Substitutions at the interface between a nanobody and a cyanobacterial DUF4926 protein

The target was a DUF4926 domain-containing protein from Cyanobacteriota, and the sequence used may represent a single domain of it. Its site consisted mainly of β-strands, with a few adjoining loop residues, and presented a mixture of nonpolar and polar side chains. The binder was a nanobody of 123 residues.

Target sequence: MSRVSDRPQTAVPSACHIQLAEVMELNDPNQAWQVRSGTVVLCRIVDGVQQCFFTAHAGEVIFGVPTQDSELVAIAIEPATITAIS

Starting nanobody sequence: EVQLVESGGGLVQPGRSLTLSCAASGFTVSDYTMGWYRQAPGKQRELVAAIMDDGKYYADSVKGRFTISRDNAKNSIYLQMNSLRPEDTALYYCAIFLPTSGSGRSSKYRTYWGQGTQVTVSS

Here is the predicted structure of the unmutated complex.
Amino acid sequence: MSRVSDRPQTAVPSACHIQLAEVMELNDPNQAWQVRSGTVVLCRIVDGVQQCFFTAHAGEVIFGVPTQDSELVAIAIEPATITAIS
Amino acid sequence: EVQLVESGGGLVQPGRSLTLSCAASGFTVSDYTMGWYRQAPGKQRELVAAIMDDGKYYADSVKGRFTISRDNAKNSIYLQMNSLRPEDTALYYCAIFLPTSGSGRSSKYRTYWGQGTQVTVSS
């Protein structure tokens, strides 16, 4: 689905389809996504516990963070389509 | 073993209330995102409400009428459904989103579903 490139003009996939309960890692602080349909919940995983802090609907933008000591994920609580913003 | 057991469905008149319960085993309900979903005949399953550590989420069609809650001592979540309408008629499912342990550090999740409880609102 998504891929990381070391070249600016090599794009990540322009759209990702996230099935219900699928998770997308938000591990690139230079990559943003716009929700086109569905609903995702942004959660940080801390000691195995989901700390969810934002629910993103169609039209809203989500950003990645570095994956240092914690995970940031988008969990699809409804089937979702998101598109990369360059 | 993860199990979710829904109860509390039934036949009610419009304007009345029901409380659905979902008893969970195999995990601690407060650690994970859980939700209520519903599926009417001929329609896709849709989100009704979700509960997570920092809040609650409701579909627009039920906001103000339905309340999701959690009882950690009973390891259960609930859906209080007020001002029921015929369009609320559906099979209601409890769901949980659990991380898989087998994906390395990948955050792949699986949904576990109960068998559902029927709510019928006759007009």
């Amino acid at each position: 689905m998504s891929r990381v490139s070391d070249r600016p003009q090599t794009a990540v996939p322009s759209a990702c389809h996230i099935q219900l309960a699928e998770v997308m890692e938000l591990n690139d602080p230079n990559q943003a996504w716009q929700v086109r349909s569905g609903t995702v919940v942004l959660c940080r995983i801390v000691d195995g516990v989901q700390q969810c802090f934002f629910t993103a609907h169609a039209g809203e933008v989500i950003f990645g963070v570095p994956t240092q000591d914690s995970e940031l994920v988008a969990i699809a609580i409804e089937p979702a389509t998101i598109t990369a913003i360059s | 073993e993860v199990q979710l057991v829904e109860s509390g469905g039934g036949l009610v008149q419009p304007g009345r209330s029901l409380t659905l319960s979902c008893a969970a085993s195999g995990f601690t309900v407060s650690d994970y995102t859980m939700g209520w979903y519903r599926q009417a005949p001929g329609k896709q399953r849709e989100l009704v409400a979700a509960i997570m550590d920092d809040g609650k989420y409701y579909a627009d069609s039920v906001k103000g009428r339905f309340t999701i809650s959690r009882d950690n001592a009973k390891n259960s979540i609930y859906l209080q459904m007020n001002s029921l309408r015929p369009e609320d008629t559906a099979l209601y499912y409890c769901a949980i989103f659990l991380p898989t342990s087998g994906s390395g550090r990948s955050s792949k999740y699986r949904t576990y579903w109960g068998q559902g409880t029927q709510v019928t609102v006759s007009s």

All structures and binding outcomes described here were predicted computationally, and none was measured. Residues are numbered sequentially along each chain, not by an antibody scheme. Each variant was made from the best design so far, called the incumbent, and compared with it.

In the starting model, D31, Y32 and T33 of the binder's CDR1 gathered around target Q50. In CDR2, M52 lay against target V41 and C52, and Y57 against target T55, H57 and I77. CDR3 covered target L20, A21, V23 and I75, among others, while the framework residues Y37, L47 and W113 between them reached target L20, I77 and E78.

According to the model, the first variant, T33S/R105H, probably lowered affinity for the target. Binder T33 had formed hydrogen bonds with target Q50, and R105 in CDR3 had made a salt bridge with target E71. Serine lacks the methyl group of threonine, and histidine is shorter than arginine and mostly uncharged, so either substitution could have been costly. The variant could not be placed reliably on the target, and the two effects could not be separated.

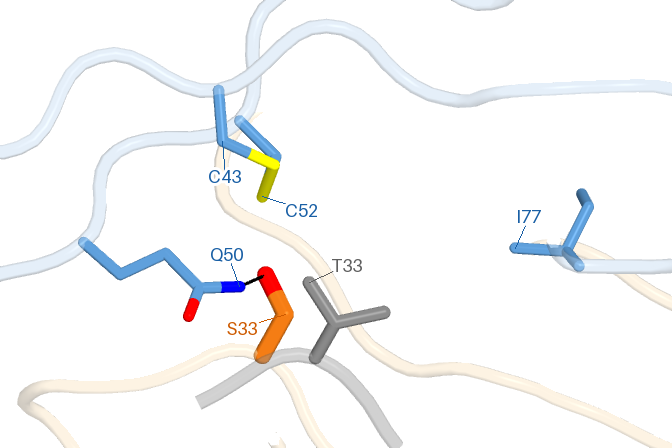
Binder T33S beside target C43, Q50, C52 and I77, with the old side chain in gray, the new one in orange and target residues in blue. These views use one predicted model apiece and draw its polar contacts as dashes; the description keeps to bonds found in a majority of the models.

F97M, in CDR3, was predicted to make a worse binder. The phenylalanine had rested on a nonpolar patch formed by target L20, A21, I75 and I77, while its backbone hydrogen-bonded to target Q50. No dependable pose emerged with methionine. Although also hydrophobic, its narrow, flexible chain may have been a poor replacement for a broad, rigid ring.

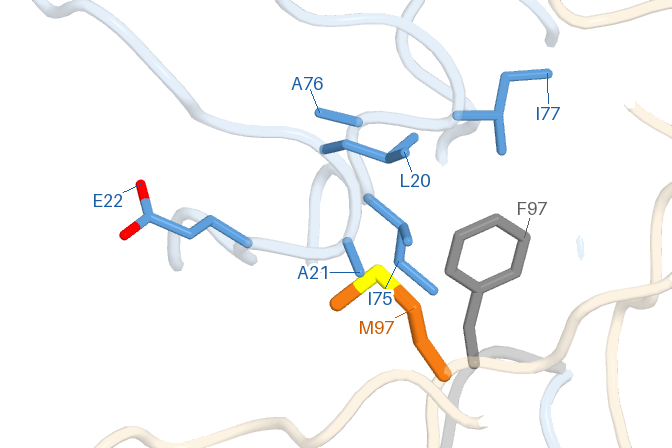
Binder F97M, with the variant laid onto the earlier design's pose, near target L20, A21, I75 and I77.

For predicted binding, A50M in CDR2 was harmful. Binder A50 had only grazed target I77, and with methionine the model settled on no convincing complex. One possible reading was that the space beside target I77 could not accept a much longer side chain.

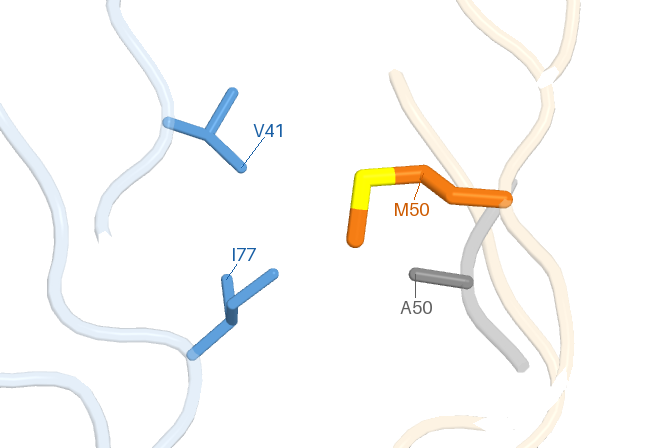
Binder A50M with target V41 and I77.

Under the D53G variant, the modelled interaction was essentially unaffected. Binder D53, in CDR2, had made only marginal contact with target Q50, Q51 and C52, and glycine made none that persisted. Elsewhere, binder Y37 lost its packing against target I77. The aspartate appeared to contribute little, and the starting design remained the incumbent.

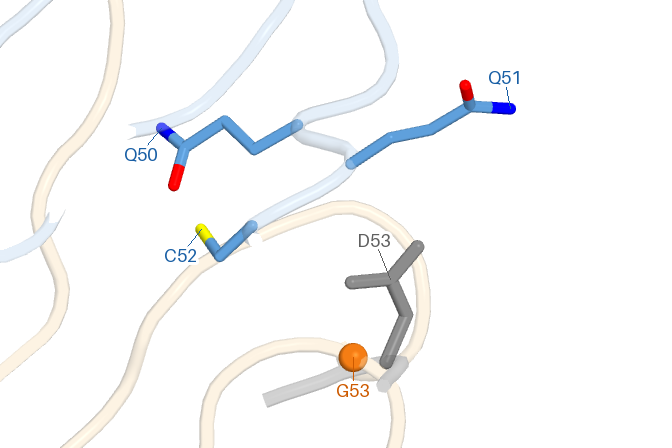
Binder D53G with target Q50, Q51 and C52.

The model indicated that T33I probably raised affinity by a large margin. Threonine had hydrogen-bonded to target Q50 through both its side chain and its backbone. Isoleucine kept the backbone bond and packed against target V41, C52, I75 and I77. Both residues branch at the β-carbon, but isoleucine carries an ethyl group in place of the hydroxyl, and covering this nonpolar strand surface was presumably worth more than the lost polar bond. The gain came even though binder Y37 no longer packed against target I77, nor binder Y57 against target T55. This variant became the incumbent.

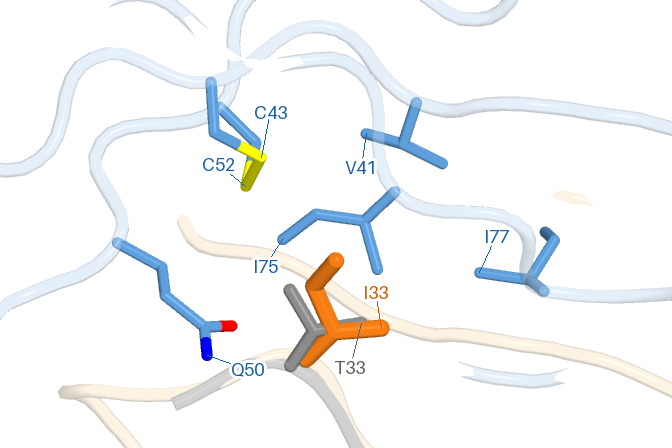
Binder T33I among target V41, C43, Q50, C52, I75 and I77.

Against the target, Y109G made for a binder of about the same predicted strength. The CDR3 tyrosine had lain against target V23 and Q50, whereas glycine formed a main-chain hydrogen bond with the backbone of target A21. That pairing may have offset the loss of the ring. With no advantage to the exchange, Y109 was kept.

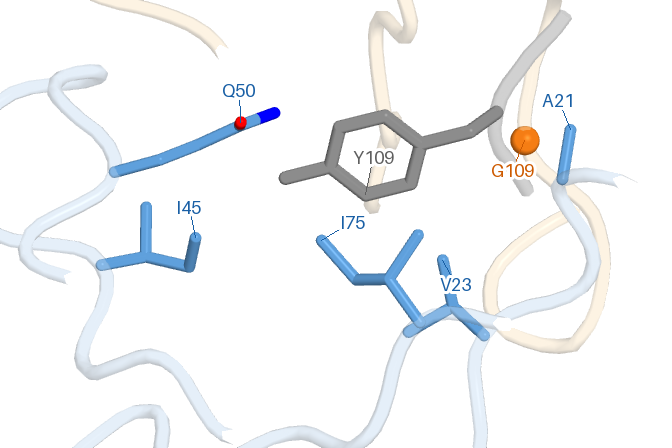
Binder Y109G with target A21, V23, I45, Q50 and I75.

T100P, also in CDR3, was beneficial for computed binding. Neither threonine nor proline held a steady contact with the target, so direct contacts did not explain the result. Proline restricts the backbone and may have favoured a loop shape that seated the rest of the binder differently. Binder D54 gained a main-chain hydrogen bond with target C52 and packing against target F53, and binder Y57 regained target T55. Meanwhile binder D31 and I33 lost their backbone bonds to target Q50, and I33 no longer reached target I77. T100P was carried forward alongside T33I.

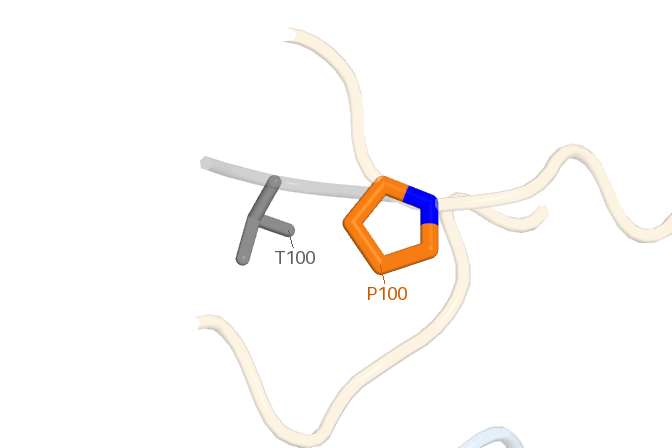
Binder T100P, with no target residue close enough to be drawn.

With F97S, the interaction was predicted to be strongly disfavoured. In the incumbent, the ring had covered target L20, A21 and I77, whereas serine offered only a hydrogen bond to the backbone of target A21. The binder shifted, restoring the CDR1 backbone bonds to target Q50 and bringing its R45 against target L20. In exchange, binder Y37 and D53 lost their bonds to the backbones of target I77 and C52, respectively, and binder L47 left target E78. Together with F97M, this suggested that the patch needed a large, flat, nonpolar partner.

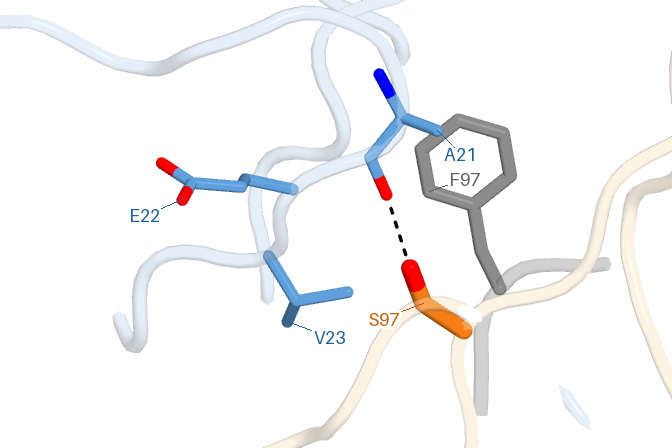
Binder F97S, with the old binder laid onto the new pose, beside target A21, E22 and V23.

By the model's estimate, Y57N probably did not alter affinity. Binder Y57 had leaned on target T39, T55 and H57. Asparagine kept the latter two contacts and added a hydrogen bond to the histidine. This more polar part of the site seemed to accept a small amide as readily as an aromatic ring, and the incumbent was retained.

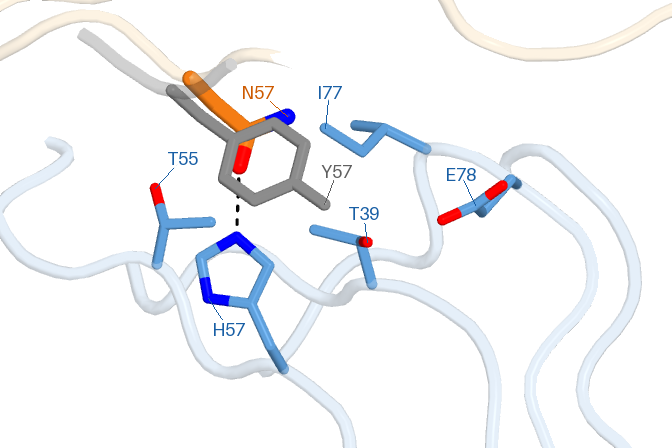
Binder Y57N with target T39, T55, H57, I77 and E78.

The double substitution I33T/M52G gave a far worse binder in the prediction. Binder I33 and M52 had both packed against target V41 and C52, and without them no reliable binding geometry was found. Stripping nonpolar bulk from both partners of that patch was the likely cause. Threonine had already compared poorly with isoleucine at position 33, but the share due to M52G was not isolated.

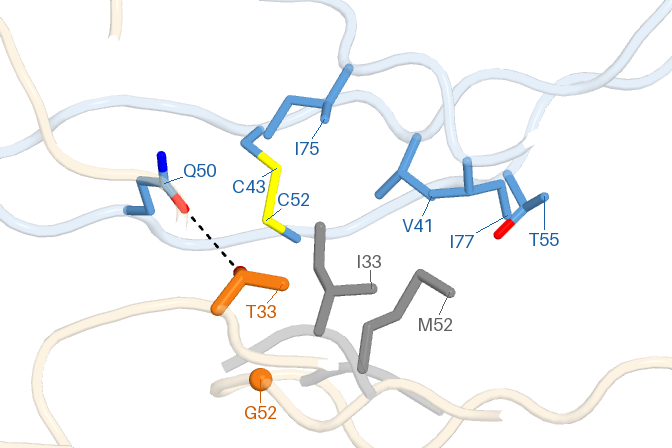
Binder I33T/M52G with target residues including V41, C52, T55 and I75.

I33M was harmful to modelled binding. Methionine preserved the contacts of isoleucine with target V41 and C52 and also reached target I75. However, binder M52 lost its packing against target C52, and binder D54 lost its main-chain bond to the same residue. The longer side chain may have disturbed its neighbours, which would mean that shape mattered here as well as hydrophobicity.

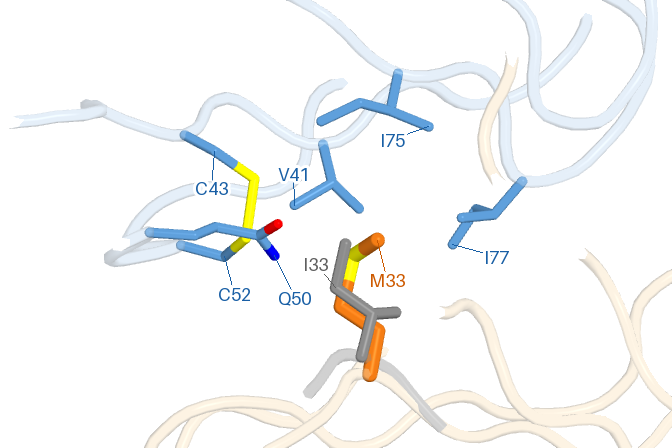
Binder I33M with target residues including V41, C52 and I75.

Under I33G, the computed interaction was heavily disfavoured. Glycine left no side chain to cover target V41 and C52 and made only a backbone hydrogen bond to target Q50. The pose moved, with binder D31 and Y32 bonding to the backbones of target Q50 and G48, respectively. Binder D54 traded its bond to target C52 and its contact with target F53 for simple packing on C52, and binder Y57 left target T39. As with F97S, new hydrogen bonds apparently could not repay the loss of nonpolar packing.

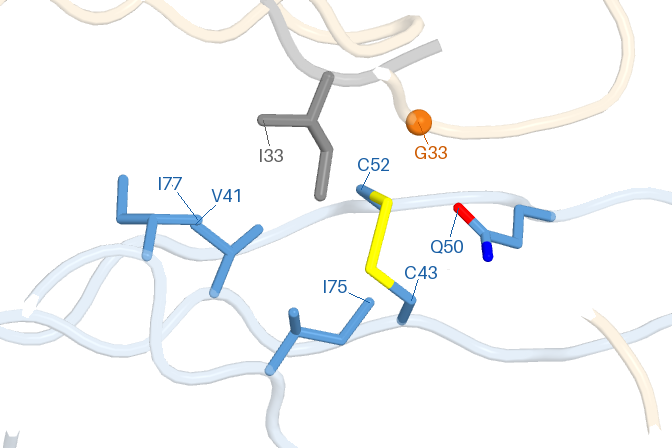
Binder I33G with target residues including V41, Q50 and C52.

In the model, D54G/G55L in CDR2 probably boosted affinity. Binder D54 had supplied the main-chain bond to target C52 and a contact with target F53, while binder G55 had no lasting contact. Afterwards the roles were reversed: the new glycine was disengaged, and the leucine lay against target F53 and F54. Leucine is a natural partner for aromatic residues, and glycine may have given the loop the freedom to present it, although neither substitution was tested alone. The pair joined T33I and T100P in the incumbent.

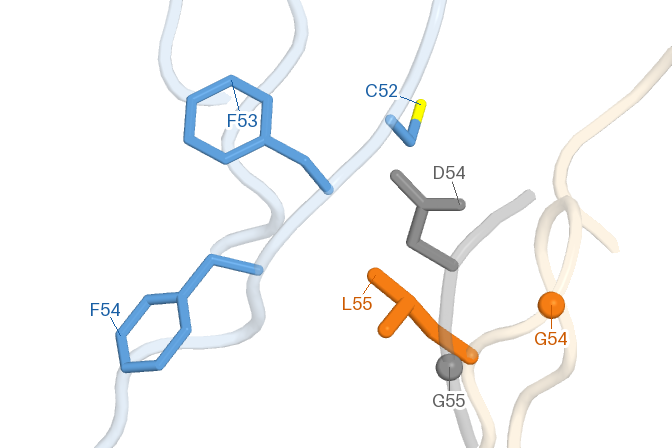
Binder D54G/G55L with target C52, F53 and F54.

K108R left the binder's predicted strength about where it was. Both lysine and arginine at this CDR3 position packed against target A21 and E22, and arginine added a salt bridge with the glutamate. Ion pairs at a protein surface compete with water and often yield little net gain, which may have been the case here. Lysine was retained.

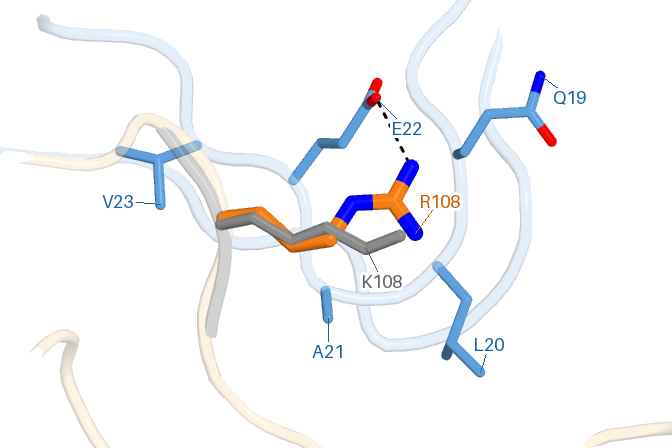
Binder K108R with target Q19, L20, A21, E22 and V23.

For binding to the target, I33M/D53K was computed to be detrimental. At binder position 33, methionine kept target V41 but exchanged target C52 for I75. Binder D53 had by now been hydrogen-bonded to the backbone of target C52, a residue that lysine merely brushed. Both substitutions thus loosened contact with that cysteine, but since I33M alone had been unfavourable earlier, the lysine need not have been responsible.

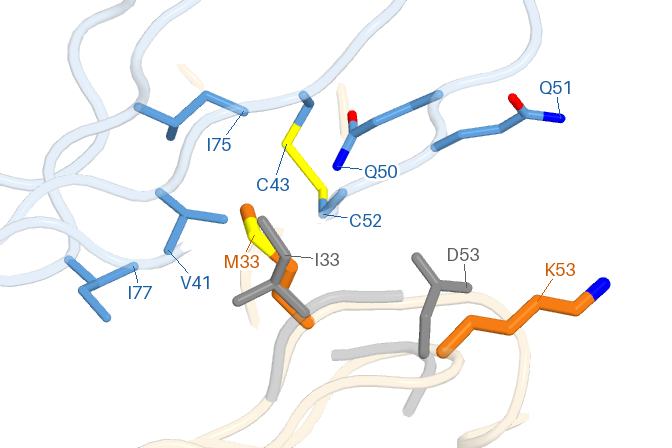
Binder I33M/D53K with target residues including V41, Q51, C52 and I75.

When D53G was applied to the current incumbent, the predicted interaction was largely unaffected. The hydrogen bond from binder D53 to the backbone of target C52 disappeared, and glycine established no stable contact in its place. The aspartate therefore seemed dispensable in both backgrounds, although it stayed in the design.

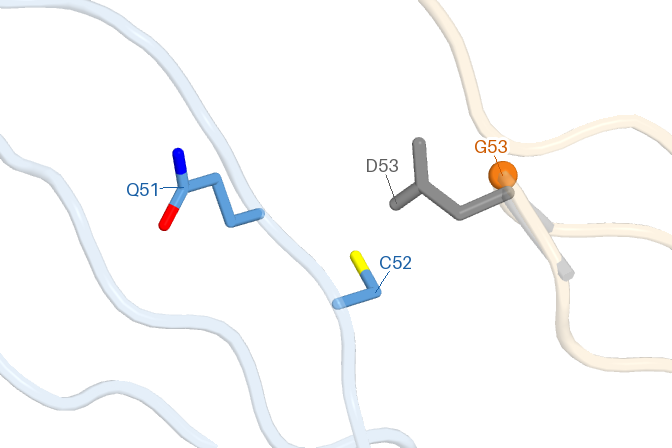
Binder D53G with target Q51 and C52.

On the model's assessment, I33Q probably reduced affinity sharply. Glutamine still touched target C52 but lost the contact that isoleucine had made with target V41. It is similar in length to methionine, whose penalty in an earlier incumbent had been milder, so placing a polar amide against a nonpolar surface plausibly added to the cost of an ill-fitting shape.

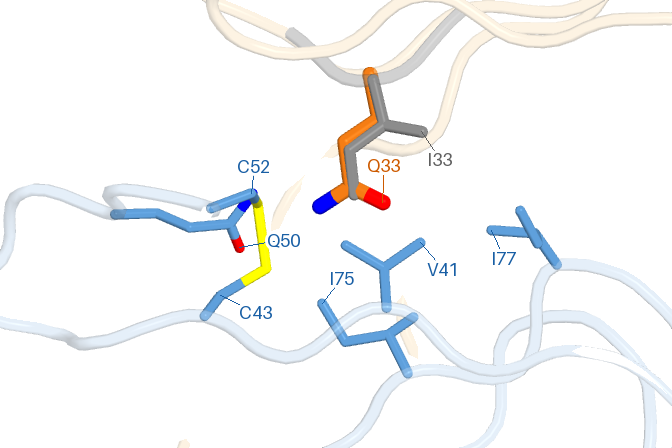
Binder I33Q with target residues including V41, C43 and C52.

Against the target, S107M in CDR3 made for an essentially unchanged binder in the prediction. Serine had paired through its main chain with the backbone of target V23. Methionine kept that hydrogen bond and added packing against target V23 and E25, but the extra contact may have been too small a return for ordering a flexible side chain. It was not adopted.

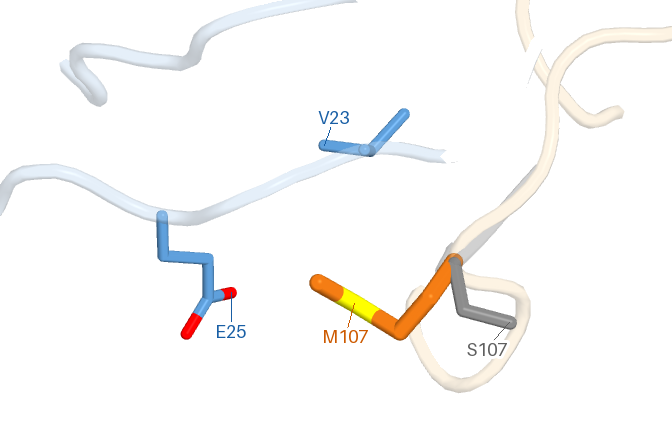
Binder S107M with target V23 and E25.

S107H was inconsequential for modelled binding. Histidine maintained the same main-chain bond with target V23, and elsewhere binder I33 gained a contact with target Q50. The similar standing of serine, methionine and histidine suggested that this position worked mainly through its backbone, and the incumbent stood.

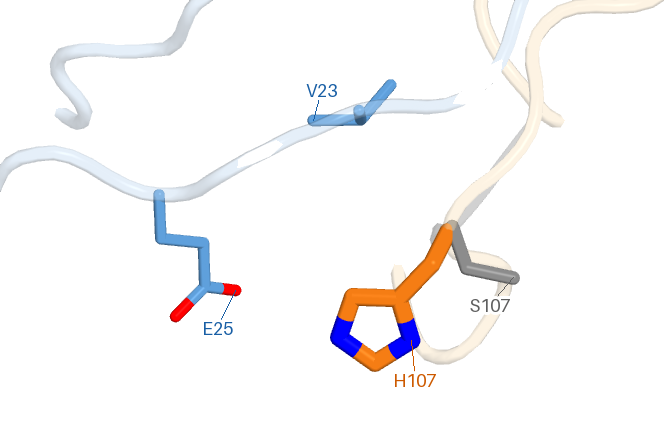
Binder S107H with target V23 and E25.

The best design overall carried T33I/D54G/G55L/T100P. It was predicted to bind far better than the starting nanobody, and its interface was modelled with confidence.

Final nanobody sequence: EVQLVESGGGLVQPGRSLTLSCAASGFTVSDYIMGWYRQAPGKQRELVAAIMDGLKYYADSVKGRFTISRDNAKNSIYLQMNSLRPEDTALYYCAIFLPPSGSGRSSKYRTYWGQGTQVTVSS

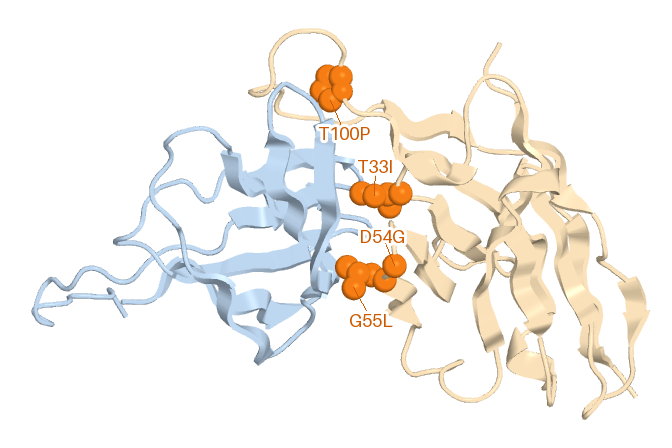
The whole final complex, with the target in pale blue, the binder in pale orange and the side chains that differ from the start as orange spheres.

Taken together, the predictions favoured a binder that covered the target's nonpolar surfaces with side chains of well-matched shape. Binder positions 33 and 97 most clearly carried the interface. Position 33 did best with the branched, hydrophobic isoleucine against target V41 and C52, a patch it shared with binder M52. Position 97 did best with an aromatic ring over target L20, A21 and I77. The predictions also favoured proline at binder position 100, which made no steady contact, and the combination of glycine at 54 with leucine at 55 facing target F53 and F54. Framework residues Y37, L47 and W113 contacted the target in the final model but were never varied.

Binder positions 53, 57, 107, 108 and 109 tolerated the single substitutions tried, and an added salt bridge at 108 or extra packing at 107 brought no predicted gain. The changes to avoid, by the same predictions, were small or polar residues at 33 and 97, flexible methionine at either position, and added bulk at binder position 50.